# Substitutions in a minibinder against a SnoaL-like domain-containing protein

The target is a SnoaL-like domain-containing protein from Actinomycetes.

Target sequence: MQTIHAAQRWAKTWASAWPLQDVEAIVEMQADDGEHWASMFRPFHGRTGLRGYLQECFAEETRPAETWFGEPVVAGGSACVEYWVVIHLNGQRITISGCTVLTFDETGLVKSARDYSEVKEGRHARPIQAFNQ

Starting binder: NSYDEAIEQIRPTVKLAIKGDPAAAEEFKKHEAWMKENGVDPRGDPDLRMYIILYHALQRKQQQ

Backbone model:
């Protein structure tokens, strides 16, 4: 599978799965031995590690997230997907602006996902013109 | 290492403090003091950073 198609599928899956807290839909995109980094300081190995991390994160969310995932930027078999997400924690909204750098195996499963984000309390609109999307 | 071990202890504590657990709130104050005294910066853990931001936002609202 070509990198752009795998990254597009990843972005669409995350965009729909996050509001539904569909842990397994996200885990099925991961290679069995793939790595997920919540920043480069918090690694999760394989489907098992990713499942545990997603269960931890979604357990704290009290209402469906509002998600936007951008078109992938692809170079040399790596992809970057920007996102803008509003989550609900303990009755409060938090906005997450970030990107995930991705590589895939030959079947299009995630071999490495490195996530970088910034957060701000409250709901903040995505500055659409900054993204040209 | 001791930074990683500290973060793993602090993260569940702040989650409980956000939910209004008074023992966790007291313990988290000790964690914040410890981090300040030892130059530990929790911003390297995005989940912990997010929970700390939320905790302080909730504290500011309670003081209003």
């Amino acid at each position: 599978m070509q990198t752009i198609h795998a990254a597009q599928r990843w972005a669409k899956t995350w965009a729909s799965a996050w509001p539904l807290q569909d842990v397994e839909a996200i885990v099925e995109m991961q290679a069995d031995d793939g790595e997920h980094w919540a920043s480069m300081f918090r690694p999760f190995h394989g489907r098992t590690g990713l499942r545990g991390y997603l269960q931890e994160c979604f357990a704290e969310e009290t209402r469906p997230a509002e998600t936007w995932f951008g078109e992938p930027v692809v170079a040399g078999g790596s992809a970057c997907v920007e996102y803008w997400v509003v989550i609900h924690l303990n009755g409060q909204r938090i906005t997450i602006s970030g990107c995930t750098v991705l590589t895939f195996d030959e079947t299009g499963l995630v071999k490495s996902a490195r996530d970088y984000s910034e957060v701000k309390e409250g709901r903040h609109a995505r500055p659409i013109q900054a993204f040209n999307q | 290492n001791s930074y990683d071990e500290a973060i793993e202890q602090i993260r569940p504590t702040v989650k409980l403090a956000i939910k209004g657990d008074p023992a966790a709130a007291e313990e988290f104050k000790k964690h914040e003091a410890w981090m300040k005294e030892n130059g530990v910066d929790p911003r390297g853990d995005p989940d912990l950073r997010m929970y700390i931001i939320l905790y302080h936002a909730l504290q500011r609202k309670q003081q209003q």

All structures and binding effects are computed rather than measured, with mutants compared by a model's score for the interface.

## Y51F and L54V

Binder Y51 rests against target L89, and binder L54 against target L89, Q92 and I94. Removing the tyrosine hydroxyl and shortening the leucine has an essentially neutral predicted effect, so the starting design remains the incumbent, the best so far. Both positions keep their partners and F51 also reaches target E60, while gains and losses elsewhere may cancel.

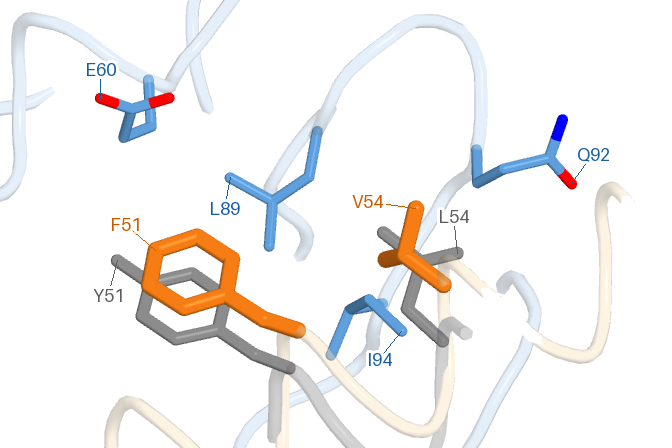
Y51F and L54V, with old side chains gray, new ones orange, and target E60, L89, Q92 and I94 blue. Only one of the repeated predictions is pictured each time, with dashes for its possible hydrogen bonds; the text counts only contacts that most of the models share.

## E8D and L54F

Binder E8, which grazes target R42, is shortened, while L54, against target L89, Q92 and I94, becomes aromatic. The mutant is inferior by the score. It cannot be placed reliably on the target; the ring may be too bulky, but E8D could also contribute.

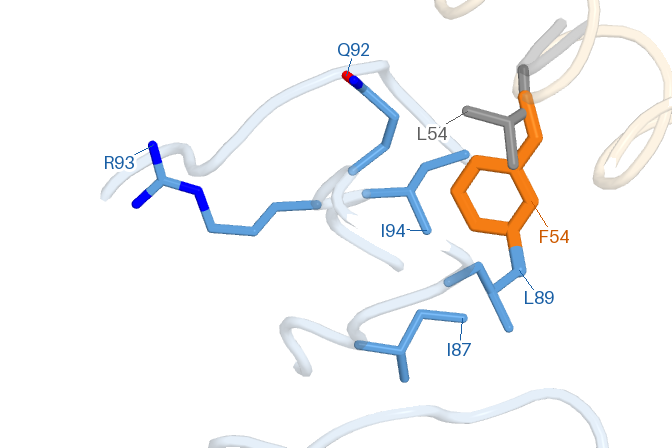
L54F with target L89, Q92 and I94.

## K61R

Binder K61 forms a hydrogen bond with target Q92 and a salt bridge with target E121. Arginine leaves predicted affinity about the same and is not adopted. It keeps the hydrogen bond but loses the bridge, suggesting that this charge pair matters little.

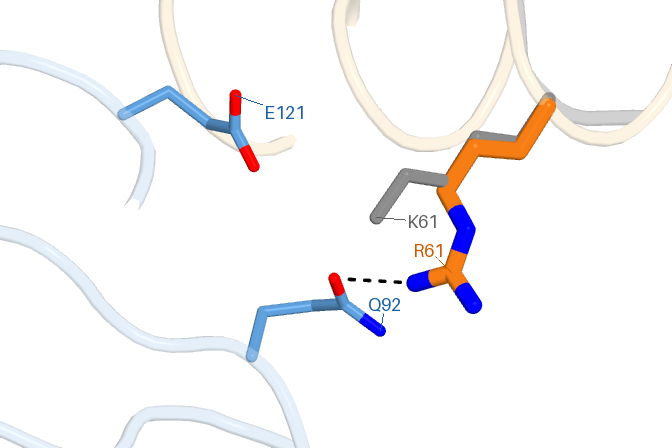
K61R beside target Q92 and E121.

## K19H and I53V

Binder K19 pairs with target E60, and binder I53 brushes target V119 and E121. Together the substitutions bring a predicted loss, with no dependable binding geometry. Mostly uncharged histidine probably weakens the salt bridge, and valine has less reach.

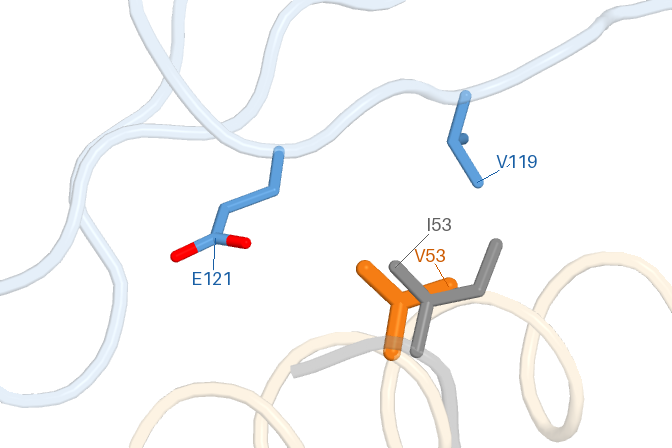
I53V near target V119 and E121.

## M50K and L54V

Binder M50 lies among target I87, L89, I94 and V119, while binder L54 meets target L89, Q92 and I94. The predicted effect is positive, and both substitutions enter the incumbent.

K50 touches target L89 and V119, presumably through its hydrocarbon stem, and V54 keeps leucine's partners. Binder Y51 now reaches target E60, and binder I53 target I94. Valine may let the helix settle closer, but L54V brings no gain alongside Y51F, so it cannot be credited alone.

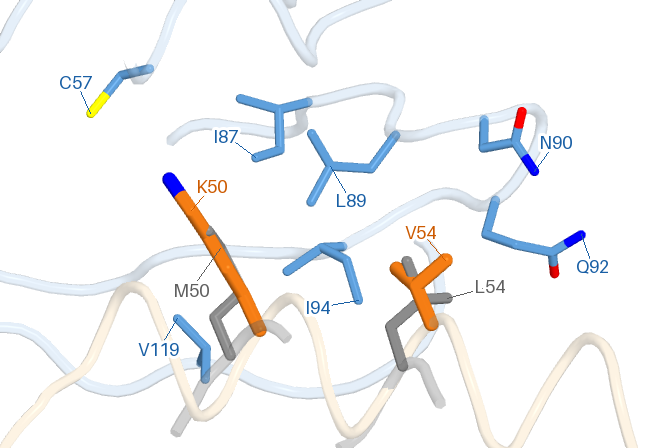
M50K and L54V with target I87, L89, Q92, I94 and V119.

## K50W and Y51R

Binder K50 contacts target L89 and V119; its neighbor Y51 contacts target E60 and L89. A large predicted loss follows, and the binder's placement becomes uncertain. Tryptophan may crowd the hydrophobic patch, or arginine may replace the ring poorly.

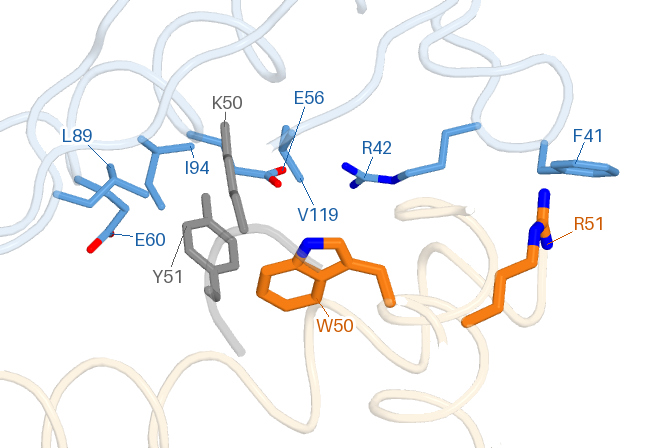
K50W and Y51R, overlaid on the earlier design's pose, with target E60, L89, I94 and V119.

## R11Q and K15A

Binder R11 lies against target R42 despite their like charges, while binder K15 bridges to target E56 and touches E60. Removing both positive charges is expected to reduce affinity greatly. No reliable complex emerges, but lost contacts may outweigh any relief from repulsion.

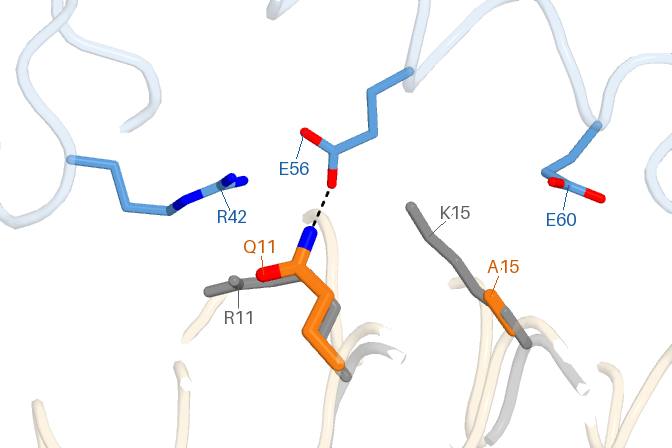
R11Q and K15A with target R42, E56 and E60.

## R11D and D47Y

Binder R11 adjoins target R42, and binder D47 forms a salt bridge with that arginine and a hydrogen bond with target Y53. The mutant is far inferior by the score, with no trustworthy pose. An acid at position 11 apparently cannot compensate for replacing D47 with a bulky, neutral ring.

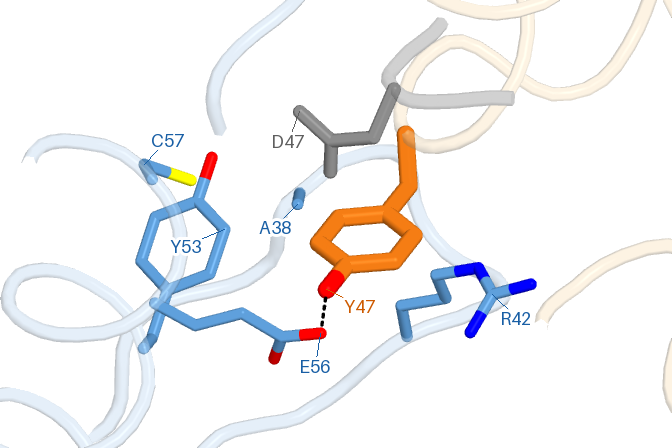
D47Y near target R42 and Y53.

## Y51H

Binder Y51 leans on target E60 and L89. Histidine makes little predicted difference, and the incumbent stands. H51 gains a hydrogen bond to target E60 but leaves L89, plausibly an even trade. Binder K15 also replaces K19 in the salt bridge to target E60.

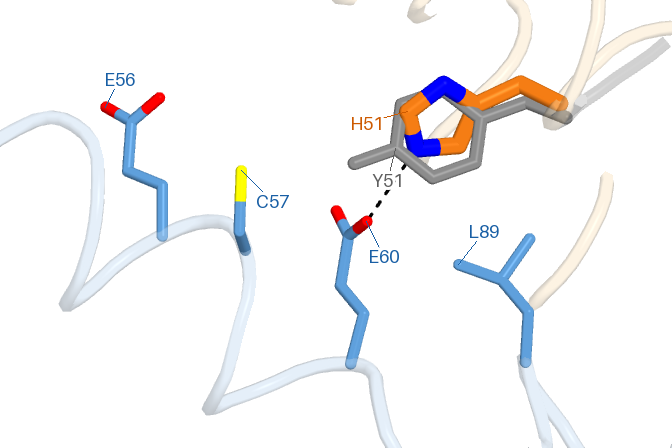
Y51H beside target E60 and L89.

## R11W and D47V

Binder R11 and D47, both contacting target R42, become hydrophobic. The predicted effect is negative, and the binding geometry is unresolved. Valine cannot reproduce aspartate's polar bonds to target R42 and Y53, a likely cost, although tryptophan may share the blame.

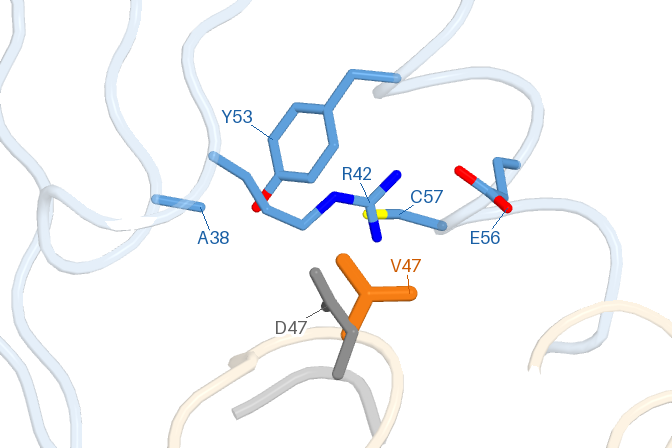
D47V with target R42 and Y53.

## R49Q

In the incumbent, binder R49 only skims target V119. Glutamine yields a large predicted gain and is carried forward.

Q49 packs against target V119, and binder E8 gains a salt bridge to target R42. Several contacts disappear, including binder K15's bridge to target E56 and binder I18's hydrogen bond to target N90. A shorter, neutral side chain probably suits the nonpolar valine better and may let the binder shift.

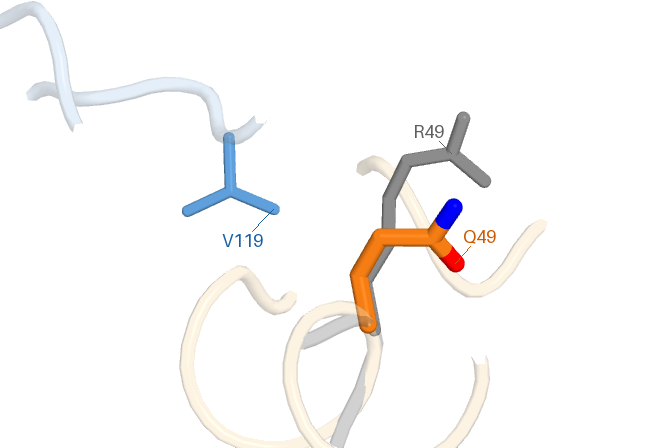
R49Q beside target V119.

## G44A and D45A

In a binder loop, G44 has no persistent target contact and D45 grazes target R42. The double alanine mutant is expected to reduce affinity. A44 brushes target S39 and F41, while binder D47 loses target Y53 and approaches the like-charged target E56. Altering the loop may displace this aspartate.

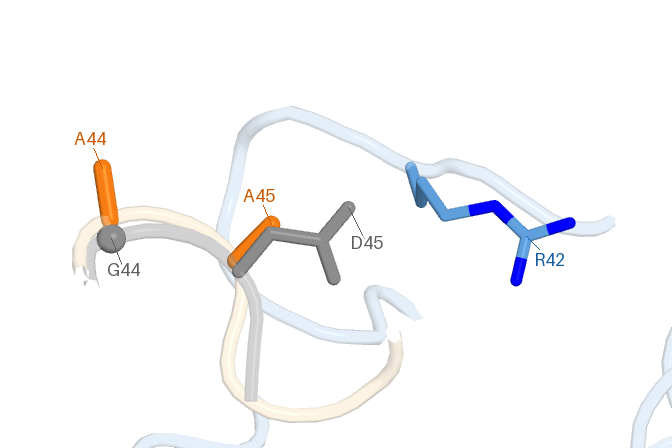
G44A and D45A near target R42.

## E8Y and I53N

Binder E8 pairs with target R42, and binder I53 now rests on target I94, V119, K120 and E121. The predicted effect is strongly negative. Y8 makes no lasting contact and N53 scarcely reaches its neighbors, so lost charge pairing and lost packing may both contribute.

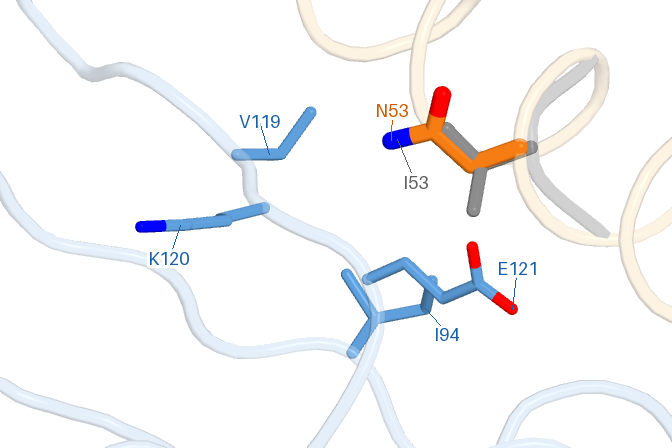
I53N with target I94, V119, K120 and E121.

## I53M

Binder I53, against the same four target residues, becomes methionine. The result is a predicted loss. The partners are unchanged and do not explain it; perhaps branched isoleucine fits more snugly than a flexible chain.

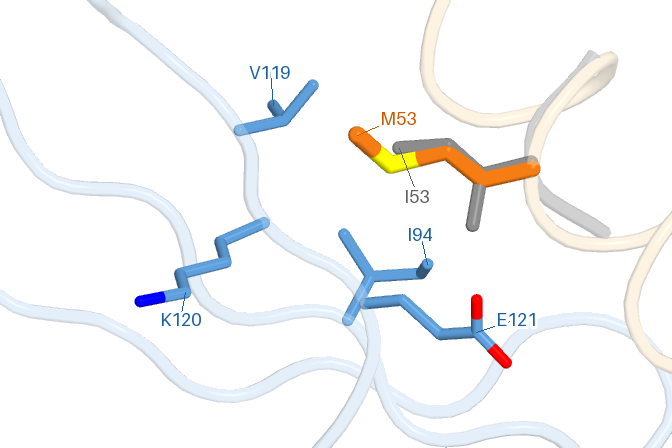
I53M among target I94, V119, K120 and E121.

## K15F and K61E

Binder K15 touches target E60, while binder K61 just reaches target Q92. This mutant is inferior by the score. F15 retains its contact and E61 hydrogen-bonds to target Q92, but binder E8 loses its salt bridge and binder Y51 leaves target E60. These indirect losses may dominate.

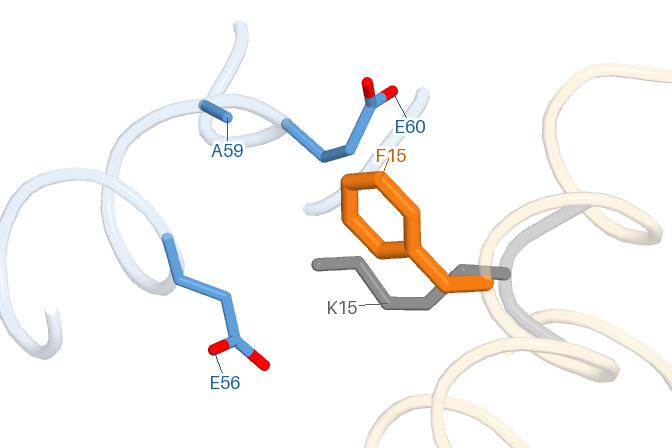
K15F near target E56, A59 and E60.

## K50Y and V54F

Binder K50 and V54 share target L89, with V54 also meeting target Q92 and I94. Aromatic rings at both positions bring a large predicted loss. The complex is too uncertain to interpret, although crowding would fit the earlier mutants containing L54F or K50W.

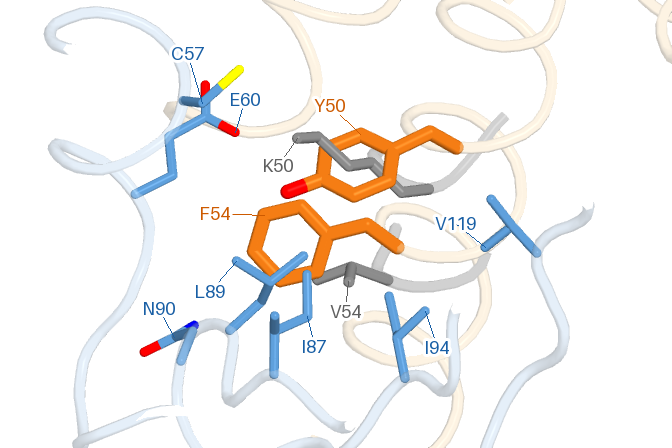
K50Y and V54F with target I87, L89, I94 and V119.

## V54M

Binder V54, against target L89, Q92 and I94, now changes alone. Methionine is expected to reduce affinity sharply. It keeps those partners, but binder L58 reaches target N90 and binder E8 loses its bridge to target R42. The longer side chain may tilt the binder.

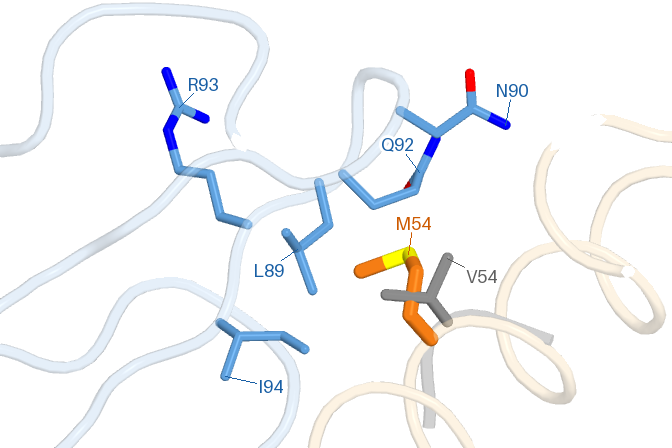
V54M beside target L89, N90, Q92 and I94.

## P12A and Y51F

Binder P12, in the first helix, has no stable target contact, while binder Y51 meets target E60 and L89. The mutant is superior by the score and becomes the incumbent.

A12 stays off the interface, F51 keeps tyrosine's partners, and binder K15 regains its bridge to target E56. Replacing proline may regularize the helix carrying K15, although neither substitution is tested alone.

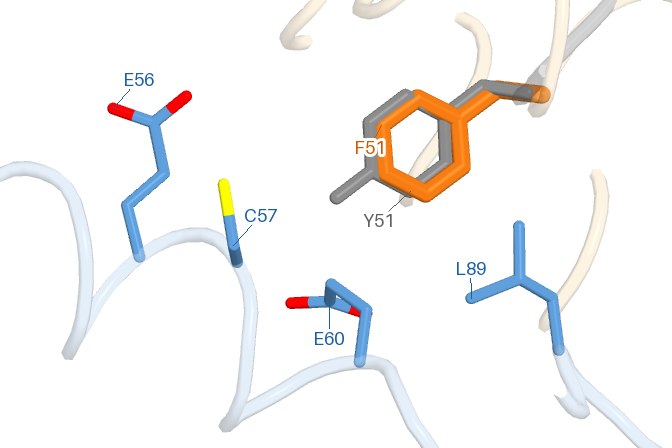
Y51F with target E56, E60 and L89.

## The design with P12A, R49Q, M50K, Y51F and L54V

The best design overall carries these five substitutions and is far superior to the start by the score.

Final binder: NSYDEAIEQIRATVKLAIKGDPAAAEEFKKHEAWMKENGVDPRGDPDLQKFIIVYHALQRKQQQ

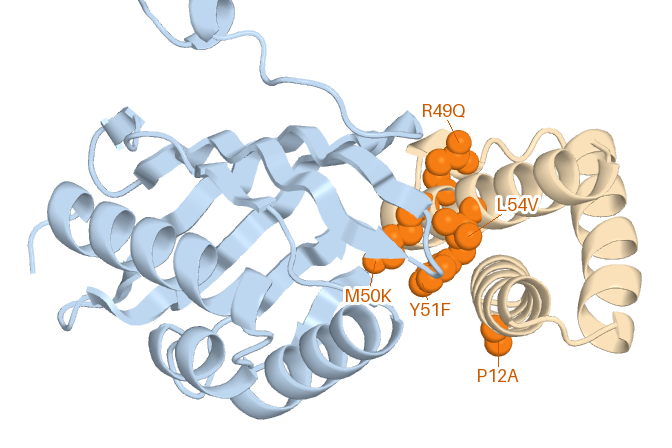
The final complex, with the target pale blue, the binder pale orange and the substituted side chains as orange spheres.

## What the target wants from a binder

The predictions favor a third binder helix that fits closely against target L89, I94 and V119. This means neutral glutamine at 49, lysine's slender stem at 50, a ring at 51, and branched isoleucine and valine at 53 and 54. Of the retained substitutions, only R49Q shows its benefit in isolation.

Around this patch, the models favor complementary charges. Binder E8 and D47 pair with target R42, and D47 also hydrogen-bonds to target Y53. Binder K15, K19 and R60 pair with target E56, E60 and E121, respectively.

The clearest thing to avoid is methionine at binder position 53 or 54. With less certainty, because the evidence comes from double mutants, the predictions also disfavor aromatic residues at 50 or 54, alanines at 44 and 45, and replacement of D47 or K15.